# Substitutions in a minibinder against galactitol-specific phosphotransferase enzyme IIB component

Target sequence: MNKKIIFACTSGIATSAVATEKVVQYCKSQGINVDPIQSNIGTIGKQDGMADLIIVTSAVKTELTTPVLNGLPLLTGFGEEELLEKIVAILKK

Starting binder sequence: GYFRRMYREIRRRPRTRREAERAMREFQEVYFERGARVDDDEEFAEMRRDFFDALPDFVAMIRRQ

Co-folded model of the target and the binder:
Amino acid sequence: MNKKIIFACTSGIATSAVATEKVVQYCKSQGINVDPIQSNIGTIGKQDGMADLIIVTSAVKTELTTPVLNGLPLLTGFGEEELLEKIVAILKK
Amino acid sequence: GYFRRMYREIRRRPRTRREAERAMREFQEVYFERGARVDDDEEFAEMRRDFFDALPDFVAMIRRQ
Repeated sequence: MNKKIIFACTSGIATSAVATEKVVQYCKSQGINVDPIQSNIGTIGKQDGMADLIIVTSAVKTELTTPVLNGLPLLTGFGEEELLEKIVAILKK
Repeated sequence: GYFRRMYREIRRRPRTRREAERAMREFQEVYFERGARVDDDEEFAEMRRDFFDALPDFVAMIRRQ
């Protein structure tokens, strides 16, 4: 069972790759296989409904039906564990 | 810019470890919340540059606590 997570970042592509790997590995440890999708802030409006979760490092103005989480803790390390637990909780629905 | 100034204010004052970590979480949330309200593309790009220019210094400062 694969879940899809869109990762949308506007800068620091290398940082987004690290963040993506952290999420995928943590979810796998919790029994969830994740298919990560690289995207950017400008295109996520068209992708609403195509993934189980969207993680962004910059706020978005568009109201989306897909859950959106603030991914900055994955870059900074502060609040990272809480964010990872929240991700798994959303995906297990 | 706003985020560079915020970093400078926090750097100037001694903090407990808990206070520094709370300041970091606020720093992240303020960026996220303000970004959602900015309509002008140029203003948004400037705000993003300001935030990401300040972020590594902020992280390094807090890790030294």

All structures and binding effects described here were model predictions, and experiments might show otherwise.

## Variant 1

Methionine in place of binder Phe51, isoleucine in place of Val59 and lysine in place of Arg63 reduced predicted affinity. In helix 3, Phe51 had rested against target Leu72, while the other two had grazed target Thr76 and Phe78. The variant could not be placed reliably, leaving the cause unresolved, and the starting sequence remained the working design.

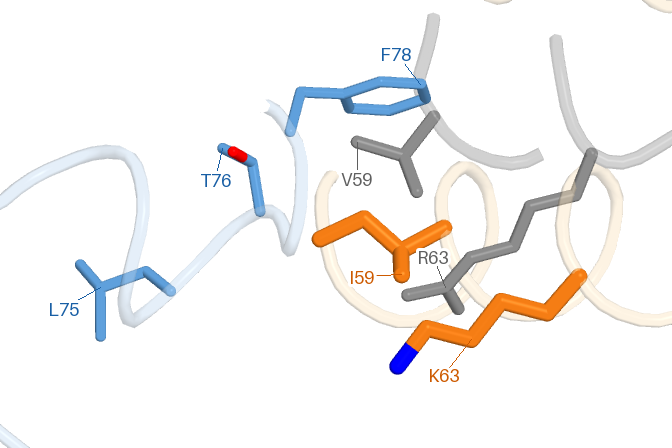
Isoleucine in place of Val59 and lysine in place of Arg63, with old side chains gray, new ones orange, and target Leu75, Thr76 and Phe78 blue. Throughout, dashed lines are the polar contacts of just the one model drawn; only those that persist from model to model count as bonds in the text.

## Variant 2

With leucine in place of Met24, valine in place of Arg25 and alanine in place of Arg64, computed affinity improved over the working design. In helix 2, Leu24 kept methionine's contact with target Phe78 but lost that with Thr76. Position 25 traded a salt bridge to target Glu82 for packing against Phe78, suggesting that nonpolar cover for this ring mattered more than the charge pair. Position 64 made no stable contact in either form. All three substitutions were carried forward.

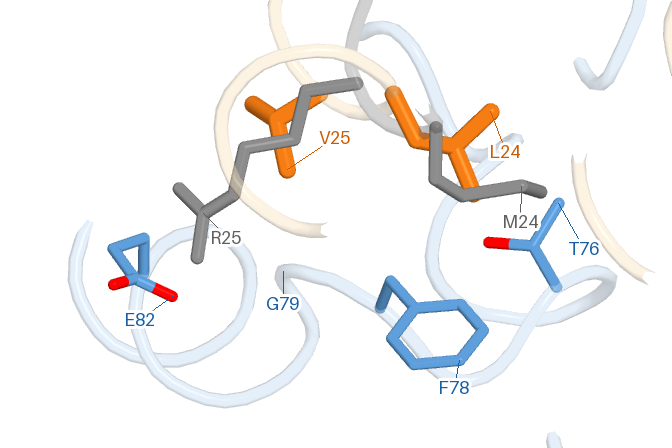
Valine in place of Arg25 and leucine in place of Met24, with target Thr76, Phe78 and Glu82.

## Variant 3

Asparagine in place of Phe44, tryptophan in place of Phe51 and valine in place of Ile62, all in helix 3, produced looser modelled binding and were discarded. Positions 51 and 62 still met target Leu72 and Phe78, respectively. Asn44 replaced packing across target Ala59, Val60 and Lys61 with a hydrogen bond to the Ala59 backbone, and binder Tyr31 lost its hold on target Ser58. These losses may have outweighed gains elsewhere.

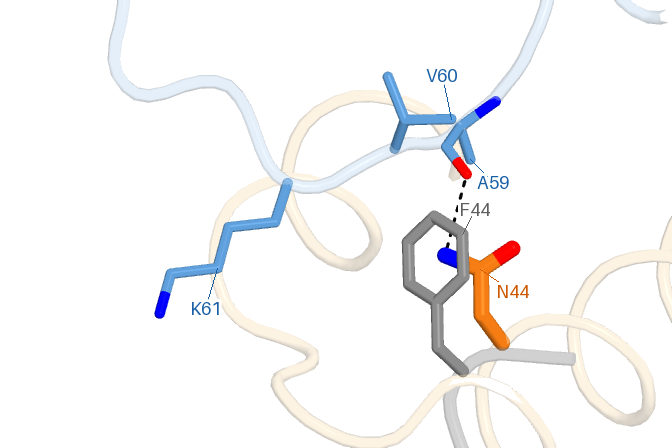
Asparagine in place of Phe44, with target Ala59, Val60 and Lys61.

## Variant 4

The predicted effect of arginine in place of Gln28, methionine in place of Phe32 and glutamate in place of Asp41 was to weaken binding greatly. In helix 2, Gln28 had hydrogen-bonded to target Thr76, and Phe32 had covered target Val56, Ser58, Ala59, Asn70 and Leu72. Asp41, in helix 3, had formed a salt bridge with target Lys61. No dependable complex emerged to separate the effects, and none of the substitutions was kept.

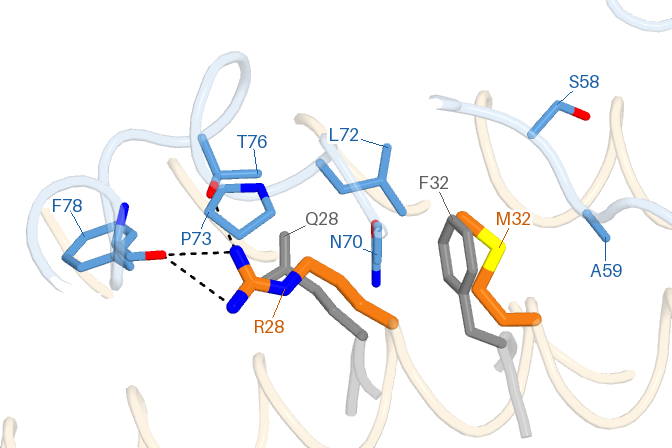
Methionine in place of Phe32 and arginine in place of Gln28, with target Ser58, Asn70, Leu72 and Thr76.

## Variant 5

Serine in place of Asp41 and leucine in place of Arg63 were expected to weaken binding sharply and were rejected. Although the new arrangement was uncertain, uncharged serine could not have preserved the salt bridge to target Lys61. Arg63 had only brushed target Thr76, but its removal may also have contributed.

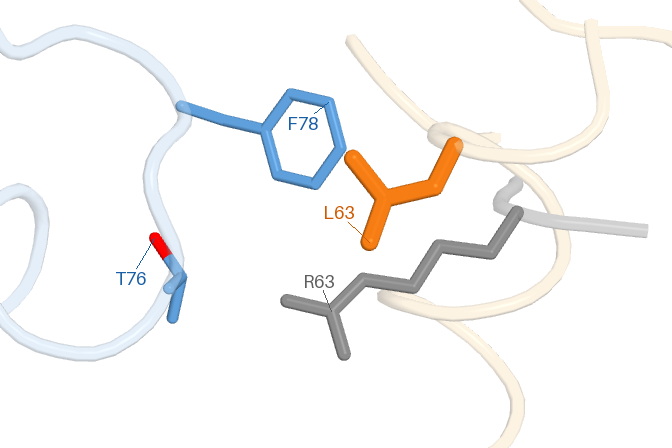
Leucine in place of Arg63, overlaid on the working design's pose, with target Thr76 and Phe78.

## Variant 6

Leucine in place of Arg15, aspartate in place of Glu29 and methionine in place of Phe32 enhanced predicted affinity and entered the working design. Loop position 15 had no lasting target contact. The shorter Asp29 hydrogen-bonded to target Asn70, which glutamate had scarcely touched. Flexible Met32 kept the ring's partners and added target Thr57. Either change could have helped, and the result suggested that methionine alone did not explain the decline in variant 4.

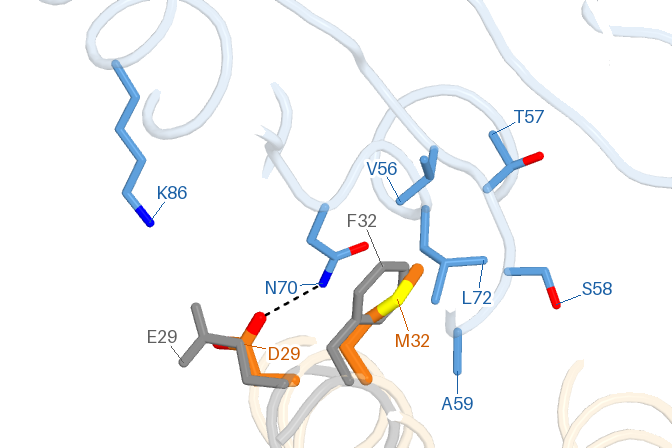
Methionine in place of Phe32 and aspartate in place of Glu29, with target Val56, Thr57, Asn70 and Leu72.

## Variant 7

With proline in place of Asp29, asparagine in place of Tyr31 and tyrosine in place of Phe44, computed affinity declined steeply, and the working design stood. Asp29 had bonded to target Asn70, Tyr31 had bonded to target Ser58 and the Ala59 backbone, and Phe44 had lain against Ala59 and Lys61. No trustworthy placement was obtained, but proline, lacking a backbone amide hydrogen, may have disturbed helix 2.

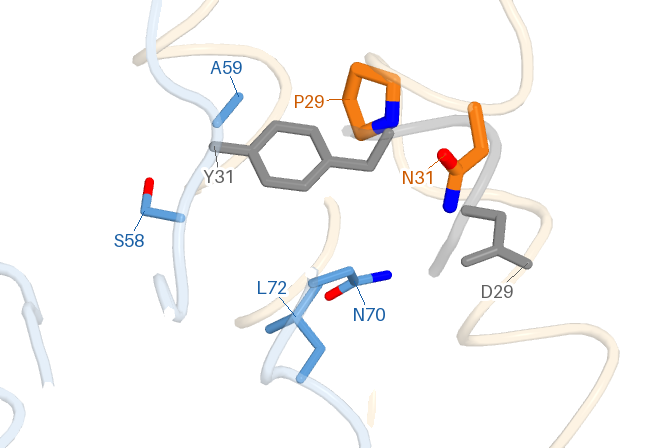
Asparagine in place of Tyr31 and proline in place of Asp29, overlaid on the working design's pose, with target Ser58, Ala59 and Asn70.

## Variant 8

Arginine in place of Met6, in helix 1, and proline in place of Thr16, in a loop, produced tighter modelled binding, and both were retained. Neither position steadily touched the target before or after, so contacts did not explain the gain. Proline might have stiffened the loop leading into helix 2.

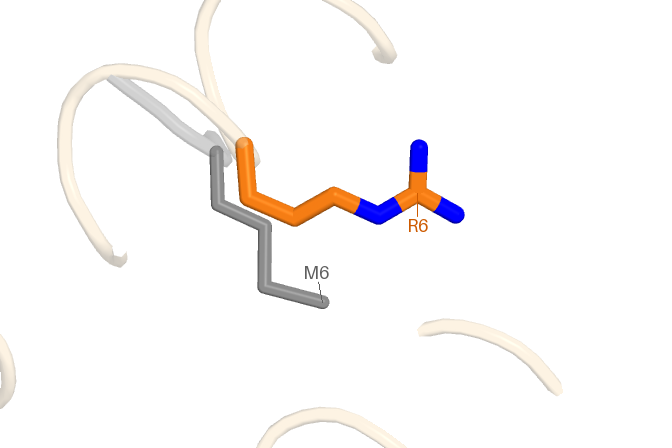
Arginine in place of Met6, with no target residue near enough to be drawn.

## Variant 9

The predicted effect of phenylalanine in place of Tyr31, glutamate in place of Asp39 and aspartate in place of Phe44 was to leave binding about the same. Lacking the hydroxyl, Phe31 kept only its contact with target Leu72. Asp44 exchanged packing for a salt bridge to target Lys61, while binder Asp41 lost its own. Backbone hydrogen bonding to that lysine shifted from loop position 39 to binder Gly35 and Val38. Gains may have offset losses, and the variant was not adopted.

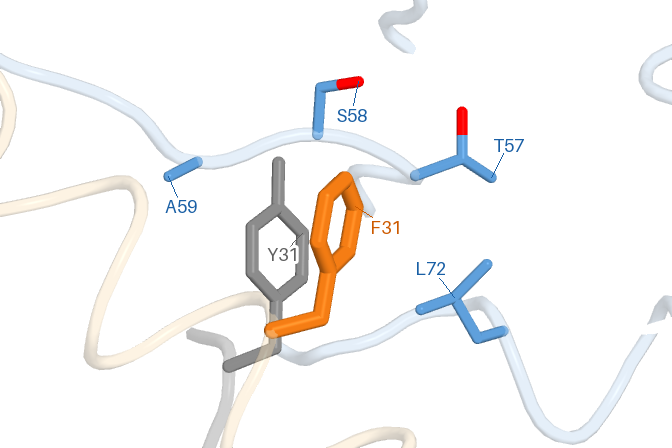
Phenylalanine in place of Tyr31, with target Ser58, Ala59 and Leu72.

## Variant 10

Tyrosine in place of Leu24, isoleucine in place of Gln28 and phenylalanine in place of Met32 were expected to weaken binding severely and were dropped. The bound geometry was unresolved. Isoleucine could not reproduce glutamine's side-chain hydrogen bonds to target Thr76 and the Phe78 backbone, and tyrosine may have crowded that ring. Phe32, accommodated earlier, seemed a less likely main cause.

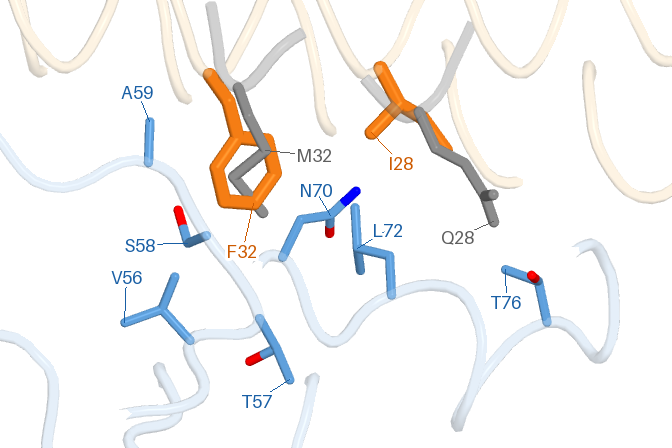
Phenylalanine in place of Met32 and isoleucine in place of Gln28, with target Val56, Asn70, Leu72 and Thr76.

## Variant 11

Lysine in place of Leu24 and leucine in place of Phe52 greatly reduced predicted affinity and were not kept. Leu24 had adjoined target Phe78, and Phe52, in helix 3, had spanned target Ile13 and Leu72. A charge at one nonpolar site and a smaller side chain at the other were plausible liabilities, though no reliable structure confirmed either.

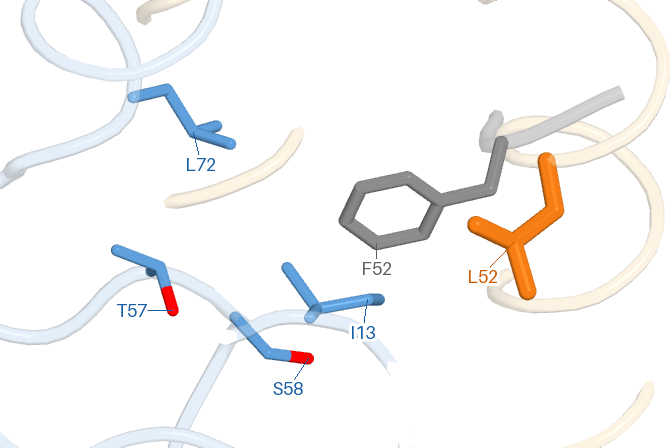
Leucine in place of Phe52, overlaid on the working design's pose, with target Ile13 and Leu72.

## Variant 12

With tryptophan in place of Tyr31, arginine in place of Met32 and glutamine in place of Phe44, computed affinity fell far below that of the working design, which was retained. All three original residues had packed around target Ala59. The variant found no well-defined position, perhaps because tryptophan was too bulky or arginine brought charge against target Val56 and Leu72.

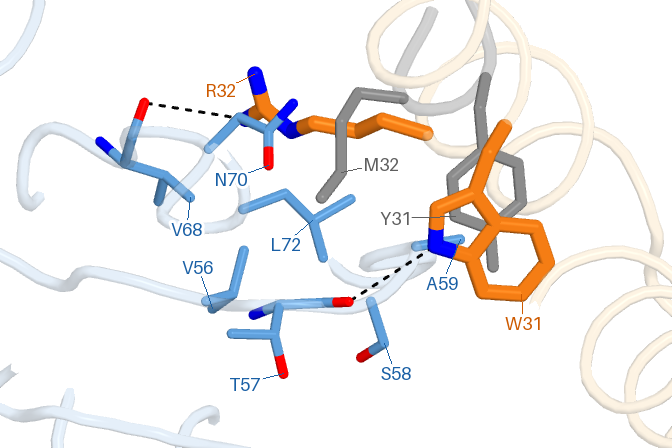
Arginine in place of Met32 and tryptophan in place of Tyr31, with target Val56, Ser58, Ala59 and Leu72.

## Variant 13

Threonine in place of Asp29 and tyrosine in place of both Gly35 and Arg63 produced much looser modelled binding and were set aside. Asp29 had hydrogen-bonded to target Asn70, and Arg63 by then bonded to the target Thr76 backbone. Gly35, in helix 2, had skimmed target Ala59 and Lys61, possibly leaving little room for a ring. The new contacts could not be established.

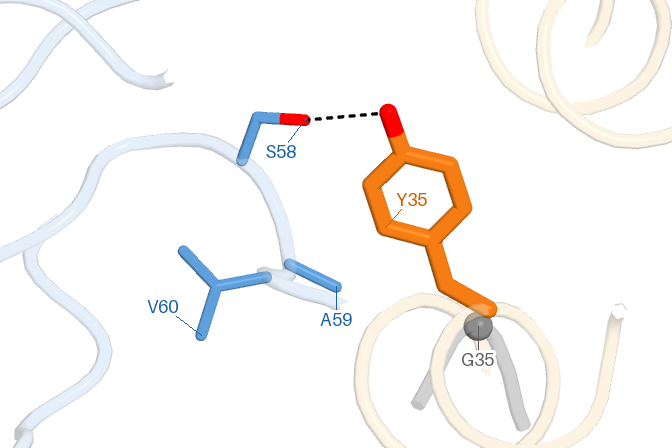
Tyrosine in place of Gly35, with target Ser58, Ala59 and Val60.

## Variant 14

The predicted effect of lysine in place of Leu24, methionine in place of Phe51 and glycine in place of Arg63 was to weaken binding greatly, so the working design was unchanged. The original residues had engaged target Phe78, Leu72 and Thr76, respectively. Each position had featured in earlier losses, but without a credible complex their contributions remained unclear.

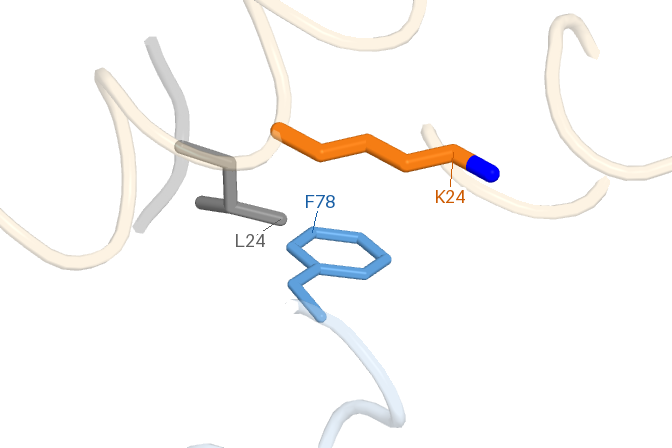
Lysine in place of Leu24, with target Phe78.

## Variant 15

Tryptophan in place of Arg17 and aspartate in place of Phe44 were expected to weaken binding sharply and were discarded. Arg17, in helix 2, had lightly touched target Phe78, while Phe44 had covered target Ala59 and Lys61. The variant's placement was uncertain. Because Asp44 had been tolerated in variant 9, the loss may have reflected the tryptophan or the absence of that variant's other substitutions.

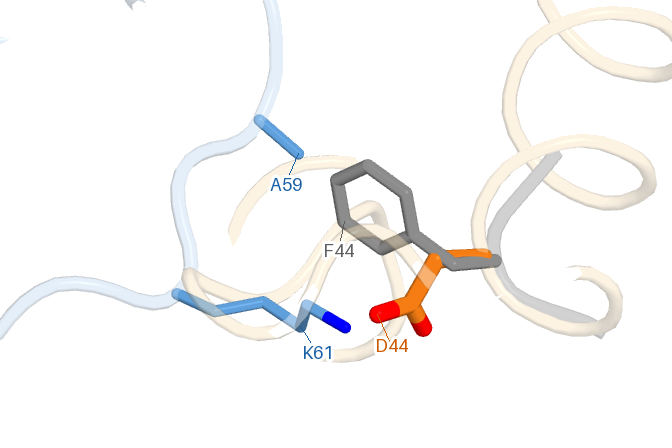
Aspartate in place of Phe44, overlaid on the working design's pose, with target Ala59 and Lys61.

## Variant 16

Tyrosine in place of Gln28, alanine in place of Tyr31 and leucine in place of Val38 greatly reduced predicted affinity and were rejected. Loop residue Val38 had made only marginal contact with target Lys61. No convincing complex was obtained, but losing the hydrogen bonds and packing of Gln28 and Tyr31, around target Thr76, Leu72 and Ser58, seemed the likelier explanation.

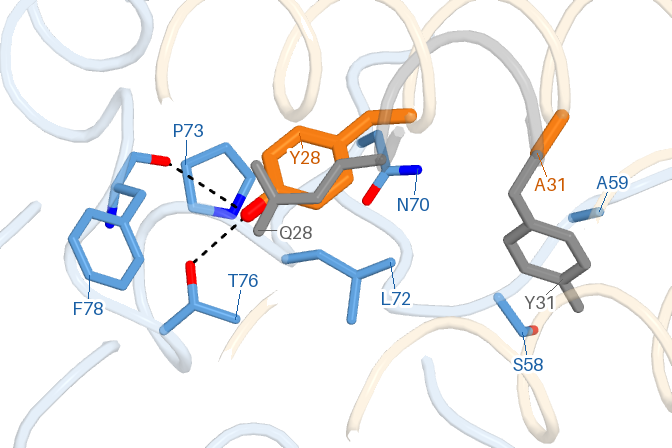
Tyrosine in place of Gln28 and alanine in place of Tyr31, with target Ser58, Ala59, Leu72 and Thr76.

## The best design and what the predictions favored

Variant 8, which also carried the substitutions of variants 2 and 6, was the best design overall, with a confidently modelled interface and far better predicted binding than the start.

Its sequence: GYFRRRYREIRRRPLPRREAERALVEFQDVYMERGARVDDDEEFAEMRRDFFDALPDFVAMIRAQ

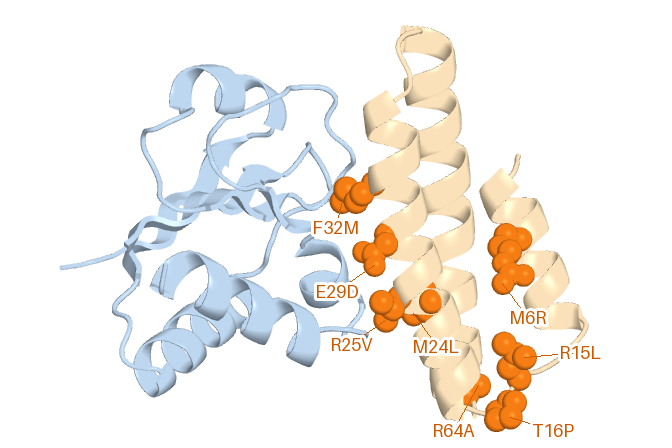
The whole final complex, with the target pale blue, the binder pale orange and side chains differing from the start as orange spheres.

The predictions favored nonpolar side chains from helices 2 and 3: Leu24 and Ile62 against target Phe78, Phe51 and Phe52 against target Leu72, and Leu55 and Val59 against target Thr76. Flexible Met32 suited the target surface around Val56 and Asn70, and Phe44 covered target Ala59 and Lys61.

The favored polar partners were Gln28 and Arg63 for target Thr76, Asp29 for target Asn70, Tyr31 for target Ser58, and an acidic side chain plus binder backbone for target Lys61. Phenylalanine was tolerated at position 31 in one combination.

The predictions argued against positive charge at binder positions 24 or 32, proline within helix 2, much smaller or larger residues at position 31, and replacement of Gln28, Phe51 or Arg63. Because substitutions were always made in groups, each of these preferences remained an inference.